# Side-chain changes in a minibinder against flavodoxin

The target is a bacterial flavodoxin.

Target sequence: MQVGLFYGTNTGNTETVAQMLAEELKSSGFEVDVLDMASAAVDDMSGFDNIIIACPTWNDGELQDDWDAVFAEFERFDFSGKKVAFLGLGDQDGYPDNFLDALGTLAKPVLKNGGTIVGYWSTDGYDFSESTAIGENGKFYGLGIDQDNQEDLTEERIKTWVAQLKSEF

Starting binder sequence: MTELERAKQRGLEYLEEAEKEGTLRAYGRAFRDLYLENKDNLPLFYQAADYMFEKLEEAGIKPSRQ

Predicted complex (target, then binder):
Amino acid sequence: MQVGLFYGTNTGNTETVAQMLAEELKSSGFEVDVLDMASAAVDDMSGFDNIIIACPTWNDGELQDDWDAVFAEFERFDFSGKKVAFLGLGDQDGYPDNFLDALGTLAKPVLKNGGTIVGYWSTDGYDFSESTAIGENGKFYGLGIDQDNQEDLTEERIKTWVAQLKSEF
Amino acid sequence: MTELERAKQRGLEYLEEAEKEGTLRAYGRAFRDLYLENKDNLPLFYQAADYMFEKLEEAGIKPSRQ
């Protein structure tokens, strides 16, 4: 099964987590293409039926710079027939009112434009105040990773999420 | 200059450019610019980035680390 993993990073942390995810996906039988949004285009997503979007939340709920730069193109992209999973990095202690907000910002155009979100993730185990990344089903639109406060949970969360994605892609 | 000293100096140059705007988002871009120059040597980038975070902390500025 082929997956396109598109990430944006300012500090390299999202790339590090995206590579951990890519390794787990490959060991679980996925064929994974990893694309850095600094050089990729939104139209590159047209080559994949299964897409993973990795985006950290910056400051008070802002998109990472490369995702922000392509957001207008992203908002109009046709996601019909595509399954999209989200991986978000956030700091639940430092930014408790904006935890994973970038996932909410990116998930809404996917839903509006015909995409199917897979990989919904429980909010259990996180300690935050507010997030725009929670869907109508009460779950995060995707996997939340907190390298600042919960780094020791990252590997297990990735393994669990990949097992979930094997059934949902 | 060592490779690390050169990367740290480049990081400081990006922080000086960001200071002209003076926003947390501009400081975040300084890290992105250095990251892009050093994608083939992430351990080097992380050391220079740690130095940049130290300098911002000395100035009372704390952008996201994600």

Every structure and outcome here is a computed prediction, not a laboratory measurement.

Design 1. Y35M changes a tyrosine in binder helix 2 that hydrogen-bonds to target Y7, E15 and D36 and lies against T9, G12 and E15. In the computational screen, Y35M is predicted to weaken binding. The variant has no reliable modelled placement, so its contacts are unknown, but flexible methionine may be a poor substitute for a flat ring.

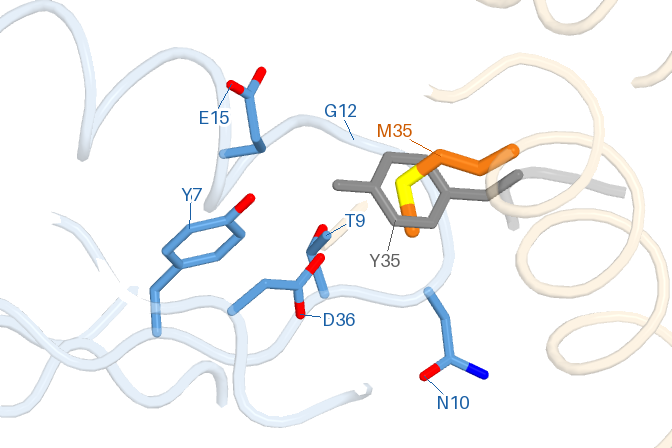
Y35M is shown near target Y7, E15 and D36, with the old side chain gray, the new one orange and target residues blue. Only one of the repeated predictions is pictured each time, with dashes for its possible hydrogen bonds; some don't hold up in repeat predictions, and the text doesn't count them.

Design 2. F45Y adds a hydroxyl to a ring in binder helix 3 that rests on target T11. What it produces is essentially unaltered predicted binding. The tyrosine keeps that contact and hydrogen-bonds to the T11 backbone, while binder R32 loses its packing against target D66. The new bond may only repay the cost of taking the hydroxyl out of water.

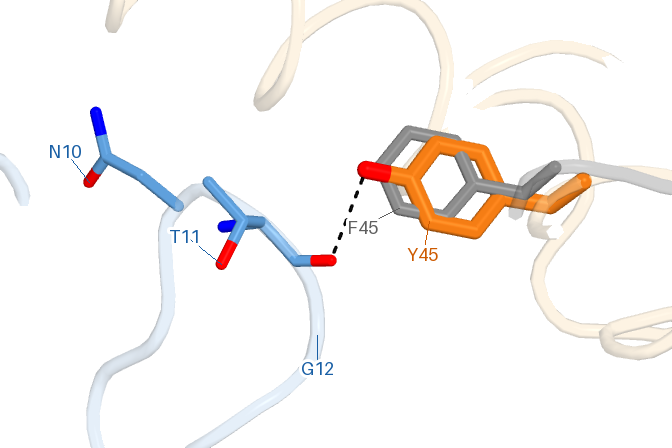
F45Y is shown beside target N10, T11 and G12.

Design 3. L36M replaces a leucine in binder helix 2 that only grazes target A38. With L36M, the modelled binder appears to bind less tightly. Methionine settles against A38, but binder S64 loses its hydrogen bonds to target N59, and binder R32 its packing against target D65. A closer local fit may shift the binder unfavorably elsewhere.

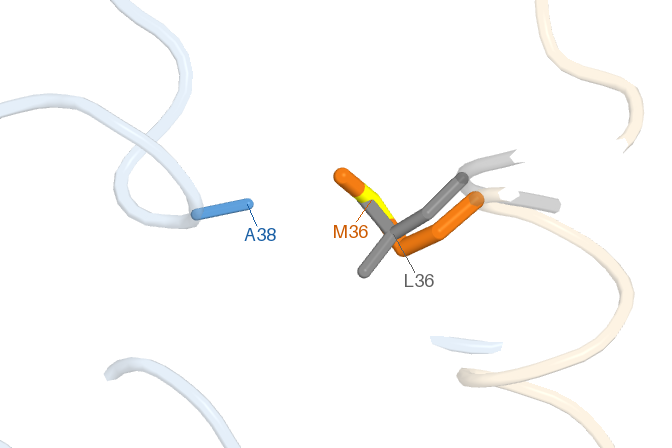
L36M is shown beside target A38.

Design 4. S64D alters the binder's C-terminal loop, where serine lies against target W58 and hydrogen-bonds to N59. The binder carrying S64D underperforms the running best in predicted binding. No dependable bound arrangement emerges. Aspartate may be too large for this site, or its charge may be unwelcome near target D91.

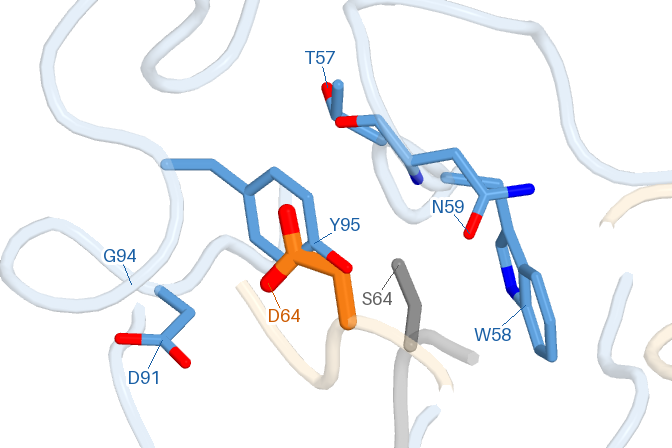
S64D is overlaid on the earlier design's pose, near target W58, N59, D91 and Y95.

Design 5. A49R lengthens a side chain in binder helix 3 that has no consistent contact with the target. The A49R form is predicted to grip the target far more tightly, and it becomes the running best. Arginine packs against target T11 and hydrogen-bonds to the T11 backbone and to N13. Its reach and hydrogen-bond donors probably turn an idle position into an anchor.

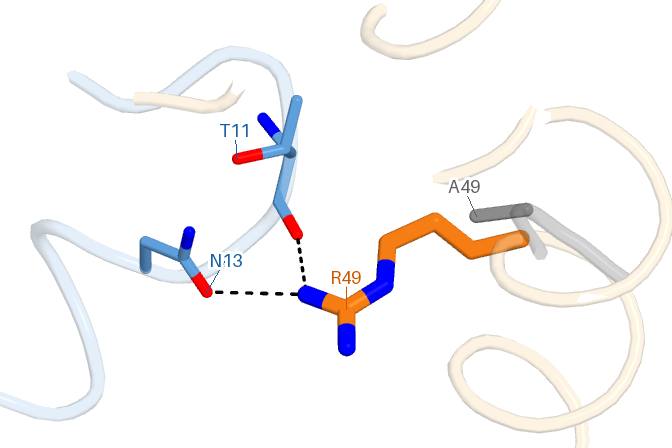
A49R is shown with target T11 and N13.

Design 6. Y35F removes the hydroxyl from binder Y35, the hydrogen-bond partner of target Y7, E15 and D36. In the screen, Y35F is predicted to leave binding about unchanged, and tyrosine stays. Phenylalanine loses those bonds but still covers target T9, G12 and E15. Set beside Y35M, this suggests that the ring matters more than its hydroxyl.

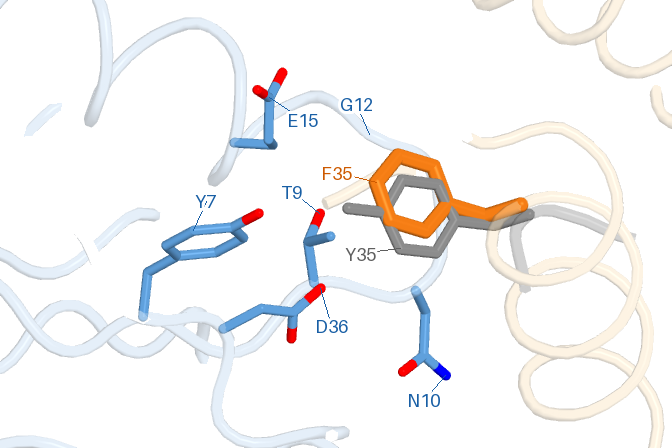
Y35F is shown among target Y7, T9, G12, E15 and D36.

Design 7. R65M changes a binder loop residue whose backbone hydrogen-bonds to target T11 and N13. The predicted result is weaker binding. Methionine only brushes target T57 and W58, the backbone bonds disappear, and binder Y35 loses its bond to target E15. Since methionine has the same backbone atoms, arginine presumably helps by positioning the loop.

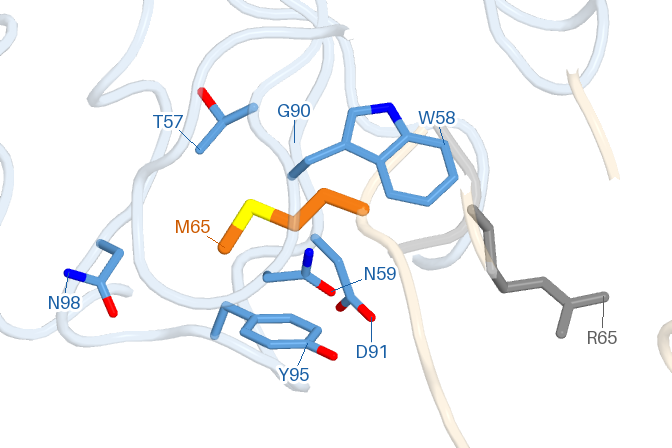
R65M is shown near target T57 and W58, with the old binder overlaid on the new pose.

Design 8. R32T shortens an arginine in binder helix 2 that forms a salt bridge with target D66, lies against N10, D65 and D66, and shares a backbone hydrogen bond with N10. With R32T, the binder is expected to bind far less tightly. Its position on the target is uncertain, but short, neutral threonine probably cannot replace a long cation beside these acidic residues.

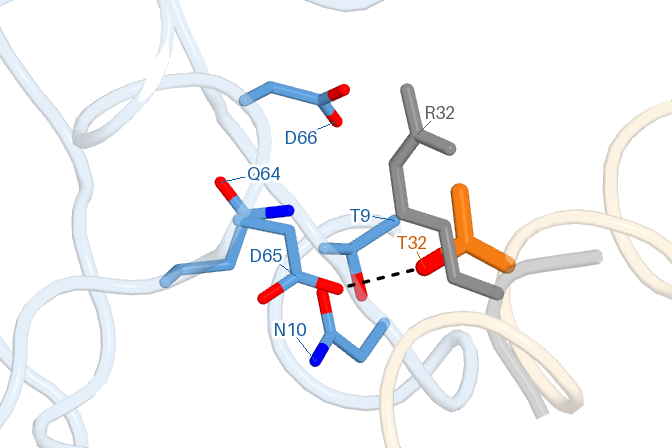
R32T is shown with target N10, D65 and D66.

Design 9. R29K swaps one positive residue for another in binder helix 2, where arginine leans on target D65. The binder carrying R29K roughly matches the running best in predicted binding, and the change is not kept. Lysine makes only glancing contact with target N10 and D65, suggesting that close packing here is dispensable, at least while the charge remains.

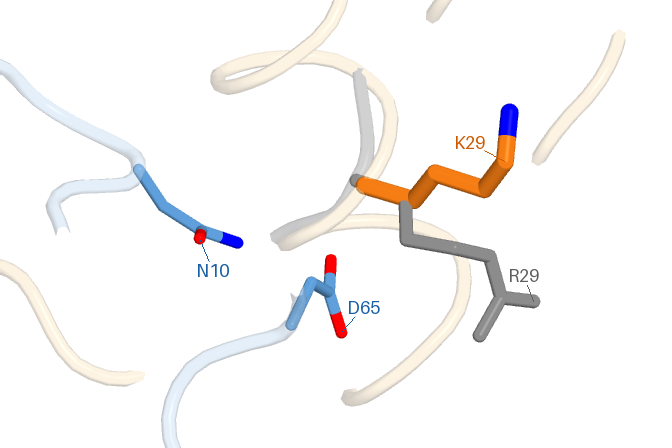
R29K is shown beside target N10 and D65.

Design 10. R25V replaces an arginine in binder helix 2 that forms salt bridges with target E62, D65 and D68 and hydrogen-bonds to the L63 backbone. The R25V form is predicted to grip the target less tightly. Valine scarcely reaches target W58, N59 and E62, and the loss of charge pairing with the acidic patch is the likely cause.

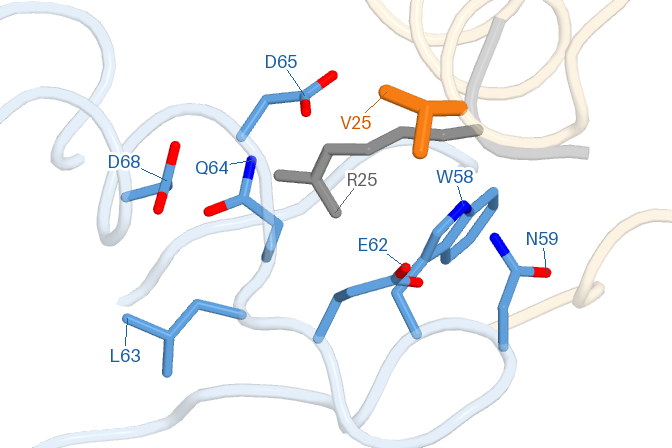
R25V is shown near target E62, L63, D65 and D68.

Design 11. Y46F removes the hydroxyl from a tyrosine in binder helix 3 that sits on target G12 and hydrogen-bonds to T16. In the screen, Y46F is predicted to strengthen binding, and it joins A49R in the running best. Phenylalanine stays on G12 and gives up the hydrogen bond. The contacts do not explain the gain, though burying the hydroxyl may cost more than its bond returns.

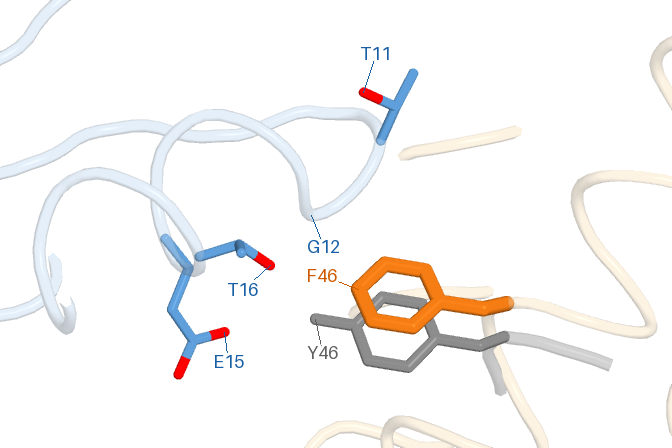
Y46F is shown beside target G12 and T16.

Design 12. P63I replaces a binder loop proline that skims target W58, N59 and Y95. What it produces is tighter predicted binding, so it is carried forward. Isoleucine packs against W58, while neighboring binder K62 gains contact with target Y95 and a hydrogen bond to the G94 backbone. Relieving proline's backbone constraint may let the whole loop settle better.

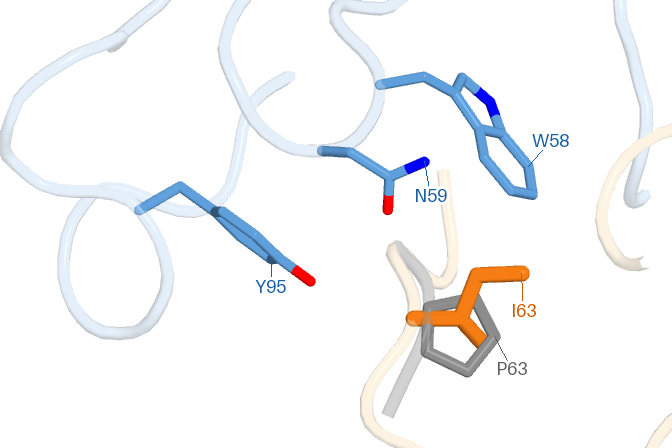
P63I is shown with target W58, N59 and Y95.

Design 13. R49Y puts a ring in place of the binder arginine that engages target T11 and N13. With R49Y, the modelled binder appears to bind far less tightly. Tyrosine keeps the T11 packing and the N13 bond but not the bond to the T11 backbone. Binder L24, Y35 and F53 also lose contacts with target N59, Y7 and T11, respectively, so the bulky ring may disturb the wider fit.

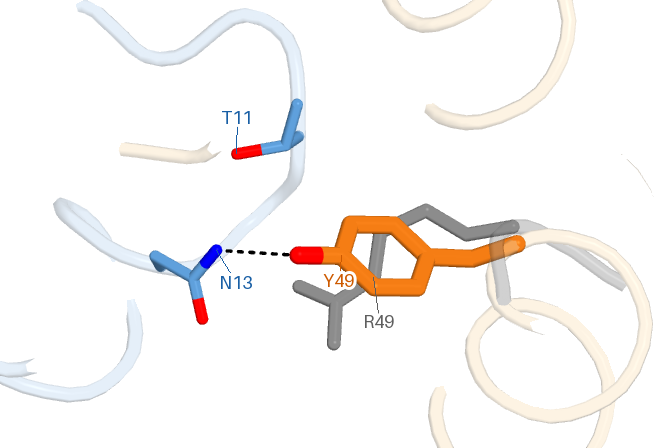
R49Y is shown beside target T11 and N13.

Design 14. R65L places a branched hydrophobic residue at the binder loop position whose backbone bonds to target T11 and N13. The binder carrying R65L falls short of the running best in predicted binding. Leucine lies against target T11 and W58, and its backbone bonds to W58 instead, while binder Y35 and K62 lose hydrogen bonds. As with methionine, the loop seems to sit differently without arginine.

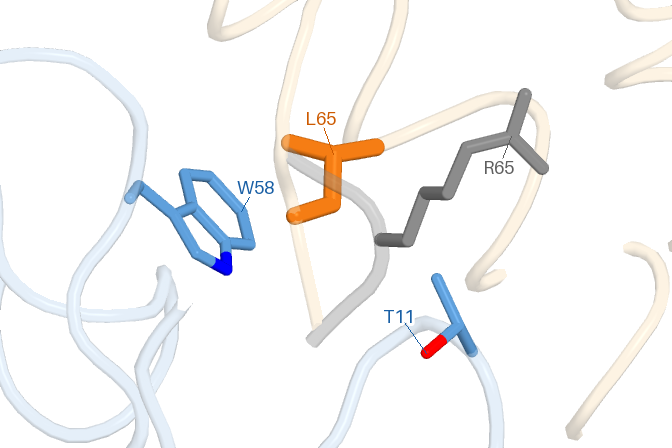
R65L is shown near target T11 and W58, with the old binder overlaid on the new pose.

Design 15. R49S substitutes a small polar residue for the binder arginine that reaches target T11 and N13. The R49S form is predicted to hold the target less tightly. Serine makes no lasting contact and, like the original alanine, is probably too short. The penalty is smaller than with tyrosine, perhaps because a gap is easier to tolerate than an ill-fitting ring.

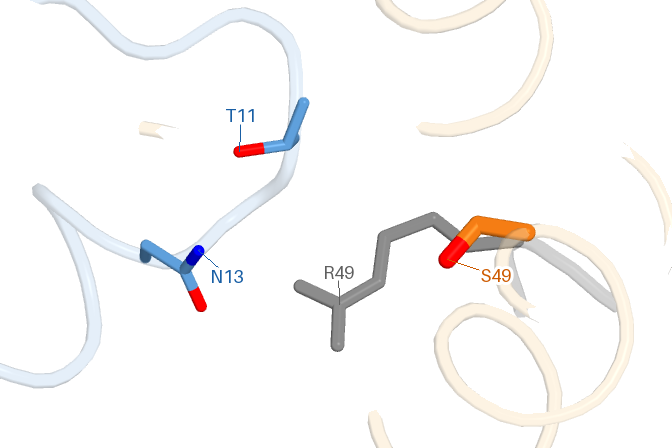
R49S is shown with target T11 and N13.

Design 16. I63V trims the binder loop isoleucine that rests against target W58. In the screen, I63V is predicted to leave binding much the same, and isoleucine stays. Valine, like proline, only lightly touches target W58, N59 and Y95, and contacts elsewhere are both gained and lost. This suggests that replacing proline matters more than close packing on W58.

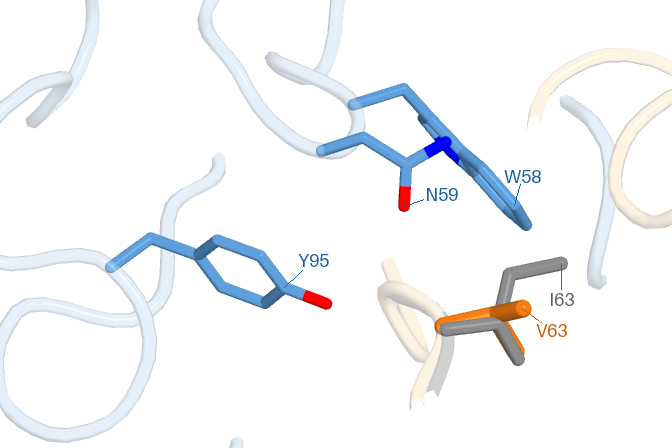
I63V is shown beside target W58, N59 and Y95.

The best design overall is design 12, which carries Y46F+A49R+P63I. It has a confidently modelled interface and is predicted to bind far more tightly than the starting binder.

Final binder sequence: MTELERAKQRGLEYLEEAEKEGTLRAYGRAFRDLYLENKDNLPLFFQARDYMFEKLEEAGIKISRQ

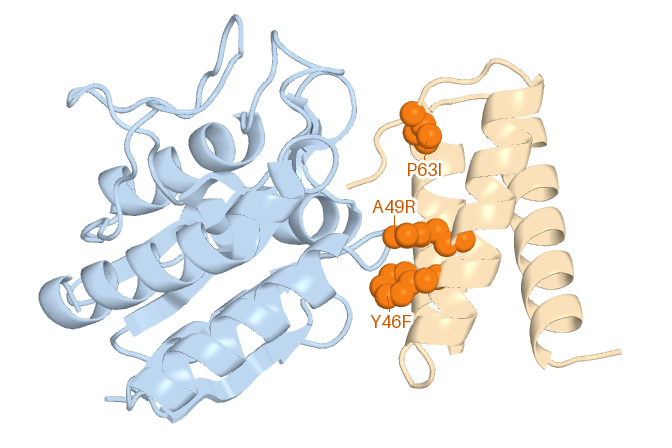
The final complex is shown with the target pale blue, the binder pale orange and the side chains of Y46F+A49R+P63I as orange spheres.

The predictions favor a binder that surrounds the target's T9 to N13 segment. Binder position 49 does best with arginine, which reaches target T11 and N13, whereas alanine, serine and tyrosine all fare worse. Binder position 35 favors an aromatic ring, with or without a hydroxyl, position 45 accepts phenylalanine or tyrosine, and position 46 prefers phenylalanine. Facing the target's acidic E62, D65, D66 and D68, the predictions favor long, positive side chains at binder positions 25 and especially 32, while position 29 tolerates lysine.

In the binder's C-terminal loop, near target W58, they favor isoleucine or valine over proline at 63, serine over aspartate at 64, and arginine over methionine or leucine at 65. They argue against trading the salt-bridging arginines for short neutral residues, and against adding local packing, as in L36M or R65L, at the expense of hydrogen bonds elsewhere.